Minibinder design against Aquicella lusitana 4'-phosphopantetheinyl transferase

The site on this 4'-phosphopantetheinyl transferase posed a problem of mixed chemistry, with acidic and basic side chains lying among aromatic and aliphatic ones. A binder had to cover nonpolar surface without leaving polar groups buried and unpaired. All structures and effects described here came from a prediction model and may not reflect real binding.

Target sequence: MHLKAHEIHIWSAHLALTPEQEEAQLRLLSPDENERAQRFQFPIHRQHFIAARSTLRKILGVYLNTSPQDIRFVYTEHKKPLLAHPAYARLKFNMAHSHDIAVYAFALDQMVGIDIEKIKTTYNAAIAKRYFSQQENAALEQLSGKEQINGFFRLWSRKEALVKAAGKGLFIPLSSFSVSLDKKCETVQLEGETWTLLSLALHPAYETALASNQSIRSILFWAFFDHSPVQLSSLHL

Starting minibinder, 81 residues: MSKDTLDLAKELLELPDAANEEALKLLRKNPDDAEVLLEIVYYETDSPSGARRFYYDLKKNRTPENEAFFKALEEFIFEQI

Structure prediction before any mutation:
């Protein structure tokens, strides 16, 4: 594993698979993950689950020097996967996917959350009223057209990344705190703790956000190319 | 699934890019199947986080009569779906 202290590694993957690729990737999954894949009613959701989870296992295999099939998870009360073996407790990770792209964040001894949302041609104003704070809704109402739509997905991605970094998932009411629509990087107080929140221009037509309980100083961007890890770029703040 | 839960689901399914005909067929066949409903929301939003938030709104309508429905669904939900 080559993850250094104060680094955050972000991996990207496309989730589209051919039938042959899907079959091969399914063999990387545990029996319970295989069973779960088979419960999806929509073939595209099954395909995306298999791609996303097999890629997570491949990435973890790189950091742990372990076969993807041999990685074992336990799950929190909120169904967040953790590495089962205590020797790996320092490796923190989080993932998200939207449409056909998955993103993954990895760090040592640093809580991380990541979210990605495809920017649609419209958004549901009822969802904004339900989940955004009064301040955030006021900020959205000052925008119009495409800018307002982009603003919705920016707020959503930032809020989801933050709650996922905090490890409480869906139990934190999104309307109970505010994030900035117009700041790329900010600090946010959540439940008495300070978090760093950063929007990333990682994929055209997507909003991506990263959160950490520490300053974000170095980000390395990775993907697989021909089954090998490739560093695509880096960002230093 | 209770009537109130189904009404909430229908309200959310009026999102732009509403469910395609295949998703609507599944709901009509399985109107009380929480996993099918959640997957329809996931399909329509193309966002697992949206689908998970929808589940947590649904569970506000949890009763002893639909307890088995929500217990079955809880194994299906996780942060990366």
């Amino acid at each position: 594993m080559h993850l250094k202290a104060h680094e955050i590694h972000i991996w990207s993957a496309h989730l589209a698979l051919t039938p042959e690729q899907e079959e091969a990737q399914l063999r990387l999954l545990s029996p319970d993950e295989n069973e779960r894949a088979q419960r999806f009613q929509f073939p595209i959701h099954r395909q995306h689950f298999i791609a996303a989870r097999s890629t997570l296992r491949k990435i973890l295999g790189v950091y742990l020097n372990t076969s993807p099939q041999d990685i074992r998870f336990v799950y929190t009360e909120h169904k967040k996967p953790l590495l089962a073996h205590p020797a790996y407790a320092r490796l923190k990770f989080n993932m998200a996917h939207s449409h056909d792209i998955a993103v993954y964040a990895f760090a040592l001894d640093q809580m991380v959350g990541i979210d990605i949302e495809k920017i649609k041609t419209t958004y549901n104003a009822a969802i904004a009223k339900r989940y955004f704070s009064q301040q955030e809704n006021a900020a959205l109402e000052q925008l119009s057209g495409k800018e307002q739509i982009n603003g919705f997905f920016r707020l959503w991605s930032r809020k989801e990344a933050l709650v996922k970094a905090a490890g409480k998932g869906l139990f934190i009411p999104l309307s109970s705190f505010s994030v900035s629509l117009d700041k790329k990087c900010e600090t946010v107080q959540l439940e008495g703790e300070t978090w760093t929140l950063l929007s990333l221009a990682l994929h055209p037509a997507y909003e991506t956000a990263l959160a950490s309980n520490q300053s974000i100083r170095s980000i390395l961007f990775w993907a697989f190319f021909d089954h090998s890890p490739v560093q695509l770029s880096s960002l230093h703040l | 699934m209770s009537k109130d839960t189904l009404d909430l689901a229908k309200e959310l399914l009026e999102l732009p890019d509403a469910a395609n005909e295949e998703a609507l067929k599944l709901l009509r066949k399985n109107p009380d199947d929480a996993e099918v409903l959640l997957e329809i929301v996931y399909y329509e939003t193309d966002s697992p986080s949206g689908a998970r938030r929808f589940y947590y709104d649904l569970k506000k309508n949890r009763t002893p009569e639909n307890e088995a429905f929500f217990k079955a669904l809880e194994e299906f939900i996780f942060e990366q779906i």

The starting design could not be placed on the target with confidence. Each variant was made from the working design, the best up to that point, and compared with it. All mutations were in the binder.

1. With Y42H+R52H+E74L, the binder was predicted to grip the target worse. The mutations put histidines in helices 3 and 4 and replaced an acid in helix 5 with leucine. Neither design had a reliable pose, so contacts could not explain the decline, and the starting design was kept.

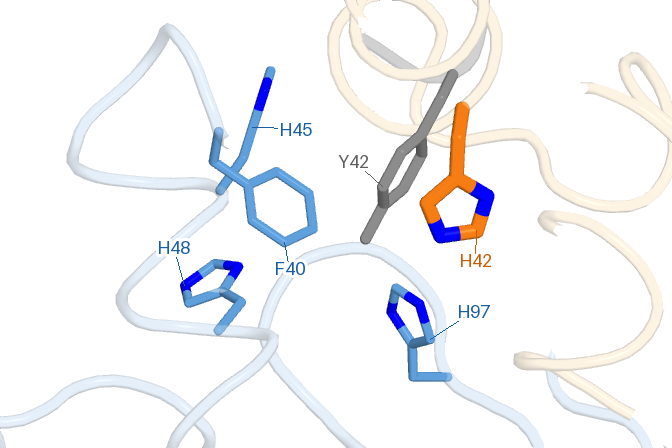
Y42H near target Phe40, His45, His48 and His97, with the old side chain gray, the new one orange and target residues blue. Here and below, any dashes link polar atoms that lie close in one sampled model; the discussion ignores those that don't recur across predictions.

2. V36Q, applied to the starting design, yielded a looser predicted binder. It exchanged a small branched hydrocarbon in helix 3 for a longer, polar amide. The binding mode remained uncertain, leaving no structural explanation, and Val36 stayed.

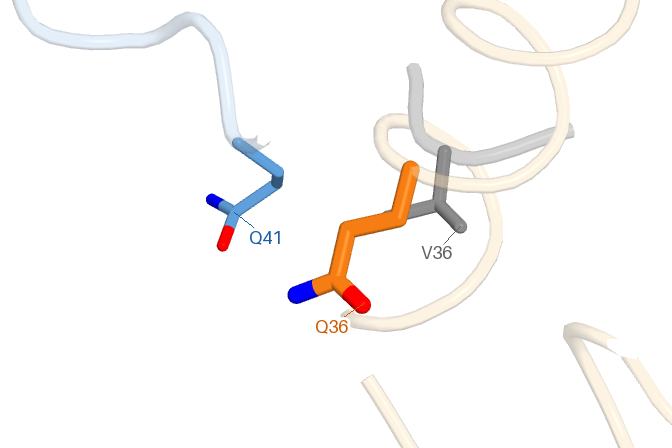
V36Q beside target Gln41.

3. In the F78Y+I81W variant, predicted binding was stronger than in the working design, and a confident pose appeared. Tyr78, in helix 5, lay against target His78, Gly169 and Leu170 and hydrogen-bonded to the Leu170 backbone. Trp81, at the binder's C-terminus, covered target Val163, Lys164 and Gly169. The added hydroxyl and the broad indole ring plausibly anchored this end of the binder, although their contributions were not separated. Both were carried forward.

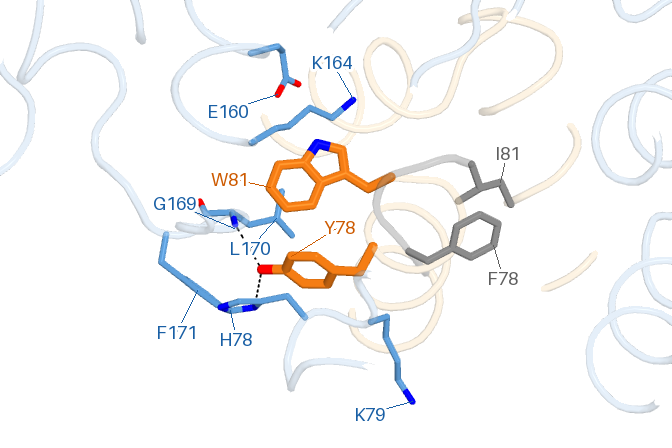
F78Y+I81W among target His78, Lys164, Gly169 and Leu170.

4. With S49N+R52A included, the binder was expected to track the working design closely. In helix 4, Ser49 had hydrogen-bonded to target Glu117 and Trp156, whereas Asn49 bonded to Asp115 and Glu117. Arg52 had formed a salt bridge with target Glu160, bonded to the Gly169 backbone and touched Trp156 and Leu170; Ala52 kept only the Leu170 contact. Either the salt bridge was worth little, or new contacts, including one from binder Asp57 to target Tyr131, offset its loss. Neither mutation was kept.

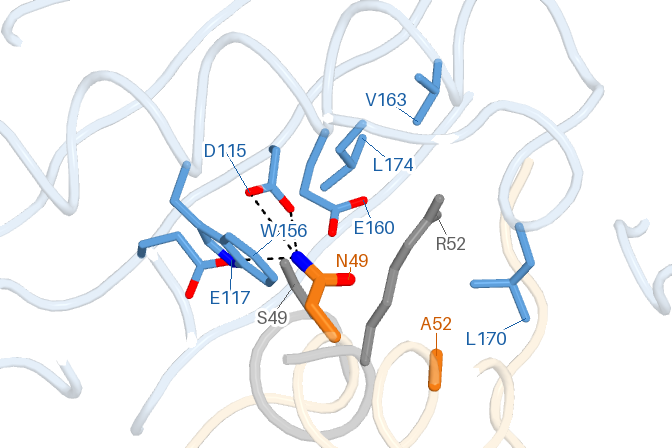
S49N+R52A with target Asp115, Glu117, Trp156, Glu160 and Leu170.

5. With P16F+Y43H+R53L, the modelled grip on the target was far better. Pro16, in helix 1, had made no lasting contact, but Phe16 rested on target Ile127. His43, in helix 3, met target Phe42 and His45 as the tyrosine had. In helix 4, Leu53 gave up the arginine's salt bridge to target Glu117 and its contact with Phe152, lying instead against Tyr131 and Trp156. Better nonpolar coverage of this patch was a likely reason, though no single mutation could be credited. All three entered the working design.

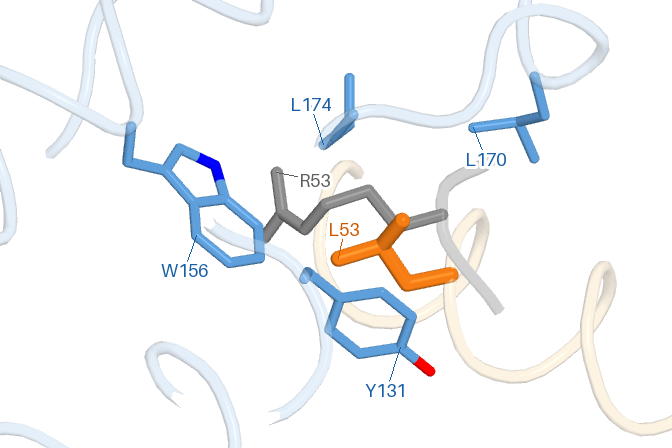
R53L with target Tyr131, Trp156, Leu170 and Leu174, the old binder superimposed on the new pose.

6. F16T+E39T+E79K, applied to the working design, yielded a far looser predicted binder with no dependable pose. Phe16 had covered target Ile127. Glu39, in helix 3, had hydrogen-bonded to target His45 and the backbone of Gln41 and Phe42, while Glu79, in helix 5, had paired with target Arg36. The threonines may have been too short to substitute, and lysine would have faced a like charge. The variant was dropped, with the cause unresolved among the three.

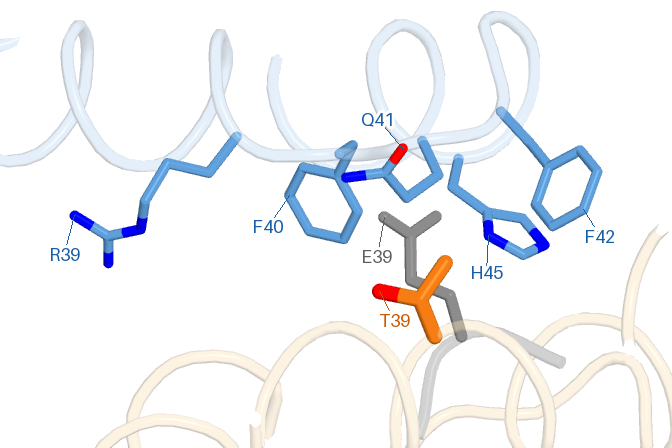
E39T at target Arg39, Phe40, Gln41, Phe42 and His45.

7. In the G50D variant, computed binding was weaker than in the working design. Gly50, in helix 4, had only grazed target Trp156. Asp50 brushed Trp156 and Lys120 without forming a salt bridge, and binder Tyr78 lost its packing against target Leu170. An unpaired carboxylate beside an aromatic ring probably cost more in lost hydration than it returned. The mutation was not kept.

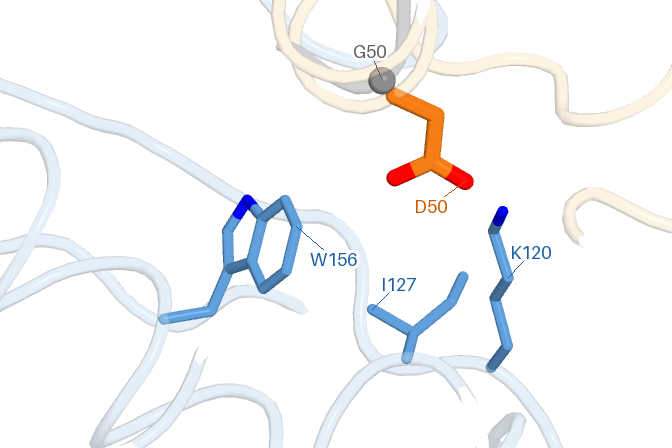
G50D near target Lys120, Ile127 and Trp156.

8. Carrying E39W, the binder was predicted to underperform the working design by a wide margin. Glu39 had fitted against the target's Phe40–Phe42 loop and His45, making backbone and side-chain hydrogen bonds. Trp39 only touched Phe42. Despite some new contacts elsewhere, the salt bridge from binder Glu35 to target Arg39 disappeared, as did the packing of Phe16 and His43. This lone mutation suggested that the loop needed a hydrogen-bond acceptor more than a large ring, and Glu39 stayed.

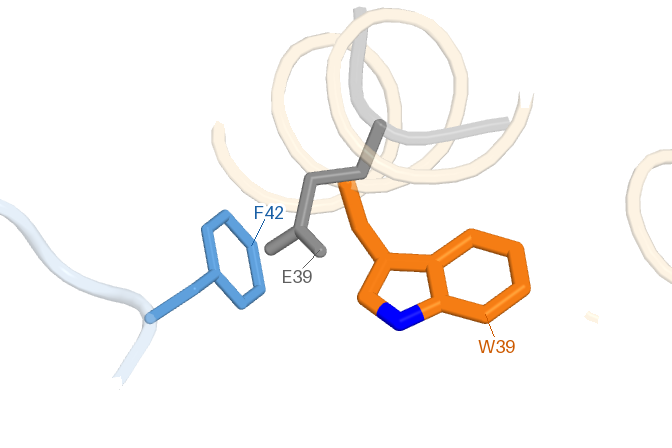
E39W beside target Phe42, the old binder superimposed on the new pose.

9. With Y42W+R52P, the binder was expected to grip the target far worse, and it could no longer be placed reliably. Binder Tyr42, in helix 3, had lain against target His45, and Arg52 had engaged target Glu160 and Leu170. Proline lacks a backbone NH and may have distorted helix 4, while the bulkier tryptophan may have fitted poorly. These possibilities were not separated, and both mutations were discarded.

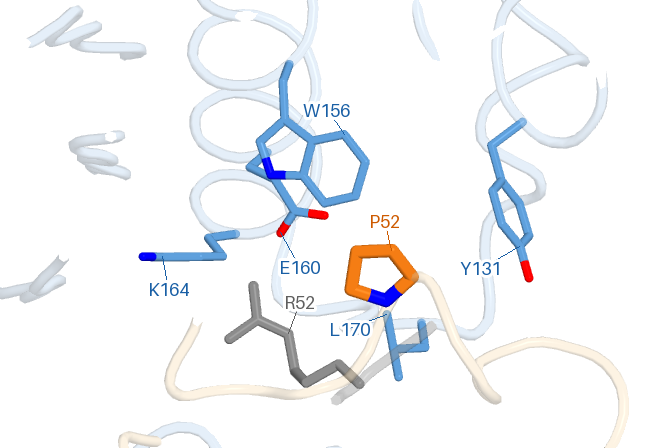
R52P with target Trp156, Glu160 and Leu170, the variant superimposed on the earlier design's pose.

10. R52H, applied alone, yielded a tighter predicted binder. His52 replaced the arginine's salt bridge to target Glu160 with a hydrogen bond and packed against both Glu160 and Leu170. A compact polar ring seemed to suit this boundary between acid and hydrocarbon. Elsewhere, binder Glu74 gained a hydrogen bond to target His78, although Phe16 and Leu53 lost some packing. The same mutation had been part of variant 1, with different companions and on a design without a settled pose. This time it was carried forward.

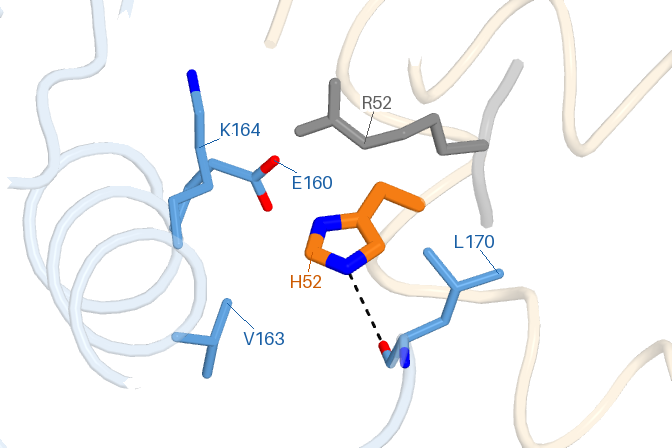
R52H with target Glu160, Val163, Lys164 and Leu170.

11. In the G50A variant, modelled binding was stronger than in the working design. Ala50 rested its methyl group on target Trp156, which glycine had scarcely reached. Binder Phe16 now met target Ile127 and Tyr131, and Leu15 met Ala126, while Ile40 and Phe54 lost contacts. Alanine probably filled a small gap without the charge that aspartate had brought, and may also have steadied helix 4. It joined the working design.

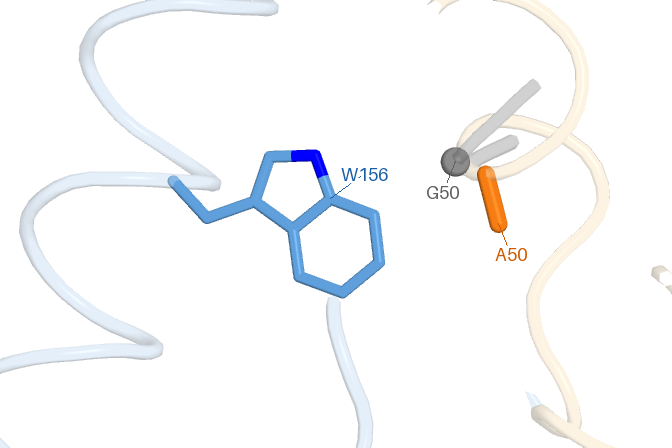
G50A beside target Trp156.

12. With Y56Q+E74A present, the binder was predicted to fall far short of the working design. Tyr56, in helix 4, had lain against target Tyr131 and Pro173, whereas Gln56 only hydrogen-bonded to the Ile172 backbone. Glu74, in helix 5, had engaged target His78 and Leu170, but Ala74 had no persistent partner. Binder Tyr78 also lost its hydrogen bond to the Leu170 backbone. Weakening contacts on both sides of the loop around Leu170 may have loosened its hold, and the variant was dropped.

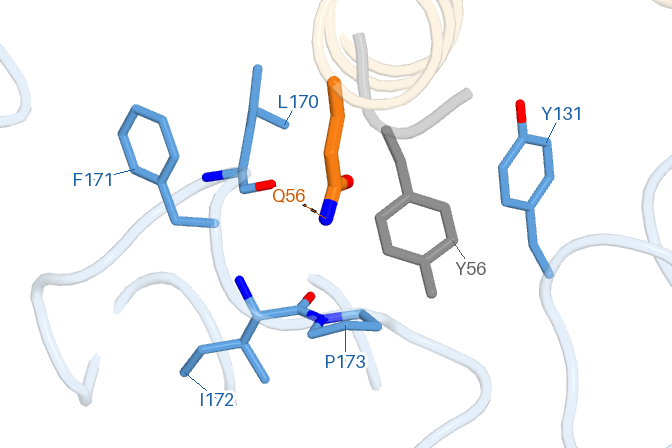
Y56Q with target Tyr131, Leu170, Ile172 and Pro173.

13. With D17E+Y55F, the computed grip was far worse. Asp17, in the loop after helix 1, had made no stable contact, and Glu17 only skimmed target Asn124. Tyr55, in helix 4, had touched target Leu170, which Phe55 no longer did. Binder Leu26, Glu39 and Tyr42 also lost packing, against target Phe42, His45 and His97 respectively. Such small chemical changes did not readily explain so large a decline. Neither was kept.

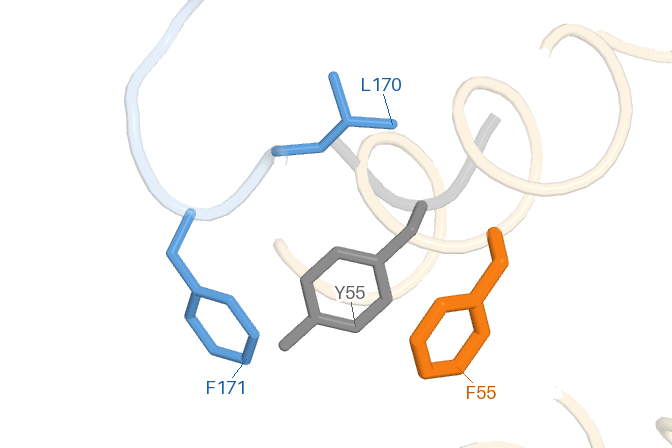
Y55F near target Leu170 and Phe171.

14. D17E+Y56Q, applied to the same working design, yielded a looser predicted binder. Glu17 again barely reached target Asn124. Gln56 moved onto target Leu170 and Phe171, leaving the tyrosine's partners, Tyr131 and Pro173, and binder Glu11 lost its salt bridge to target Arg130. Both variants containing Y56Q had fared worse, consistent with a preference for a ring there, but the mutation was never tested alone. The working design was unchanged.

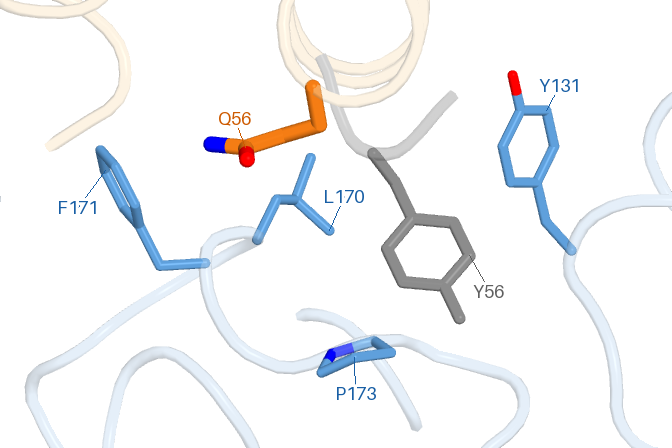
Y56Q with target Tyr131, Leu170, Phe171 and Pro173.

15. In the F16L+H43P+W81I variant, predicted binding was far weaker than in the working design, and no confident pose remained. Phe16 had covered target Ile127 and Tyr131, His43 had met target Phe42 and His45, and Trp81 had spanned target Val163, Lys164 and Leu170. Smaller side chains at 16 and 81 probably covered less surface, and proline may have disrupted helix 3. No single cause could be assigned, and all three were rejected.

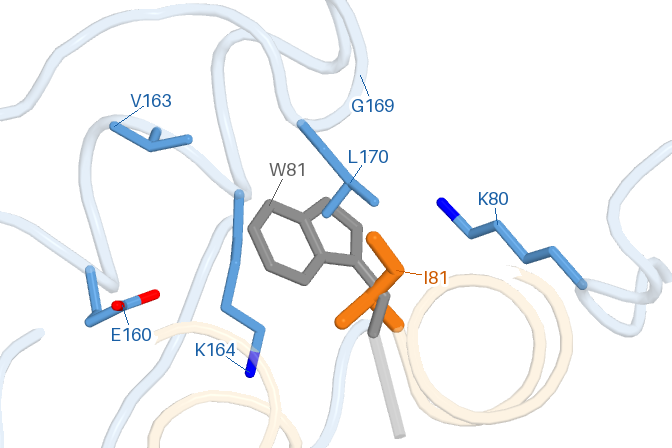
W81I with target Val163, Lys164 and Leu170, the variant superimposed on the earlier design's pose.

16. With Y55F as the only mutation, the binder was expected to underperform the working design. Phe55 again lost the tyrosine's contact with target Leu170. Binder Ser49 gained a hydrogen bond to target Trp156, but the links from binder Glu35, Asp46 and His52 to target Arg36, Ser98 and Glu160, respectively, were lost. The hydroxyl had no identified bonding partner on the target, so it may have helped to position the ring. The decline was smaller than in variant 13, suggesting that D17E had added to that loss. Tyr55 stayed.

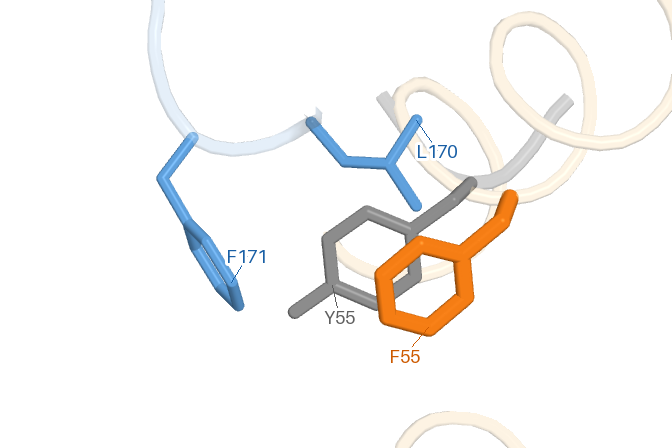
Y55F alone, near target Leu170 and Phe171.

The best design was variant 11, which carried P16F+Y43H+G50A+R52H+R53L+F78Y+I81W. It had a confidently modelled interface and was predicted to bind far better than the starting design.

Final sequence: MSKDTLDLAKELLELFDAANEEALKLLRKNPDDAEVLLEIVYHETDSPSAAHLFYYDLKKNRTPENEAFFKALEEFIYEQW

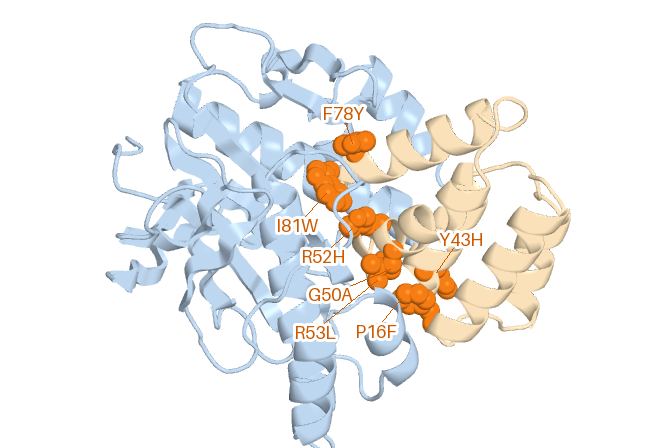
The final complex, with the target pale blue, the binder pale orange and side chains that differ from the start as orange spheres.

The predictions favored nonpolar coverage of target Ile127, Tyr131 and Trp156, supplied by binder Phe16, Leu53, Tyr56 and the small Ala50. Around target Leu170, they favored His52, which also hydrogen-bonded to Glu160, along with Tyr55, Tyr78 reaching the backbone, and Trp81 extending over Val163 and Lys164. On the polar side, they favored binder Glu39 as an acceptor for target His45 and the Gln41–Phe42 backbone. Binder Glu11, Glu35, Asp46, Asp57 and Glu79 paired with the target's basic residues, though their individual value was untested.

Single mutations gave the clearest support to Glu39, Ala50, His52 and Tyr55, and argued against a bulky ring at 39, an acid at 50 and removal of the hydroxyl at 55. Evidence from combined mutations was less specific, but disfavored prolines within helices 3 and 4, smaller side chains at 16, 56, 74 and 81, and a positive charge at 79, opposite target Arg36.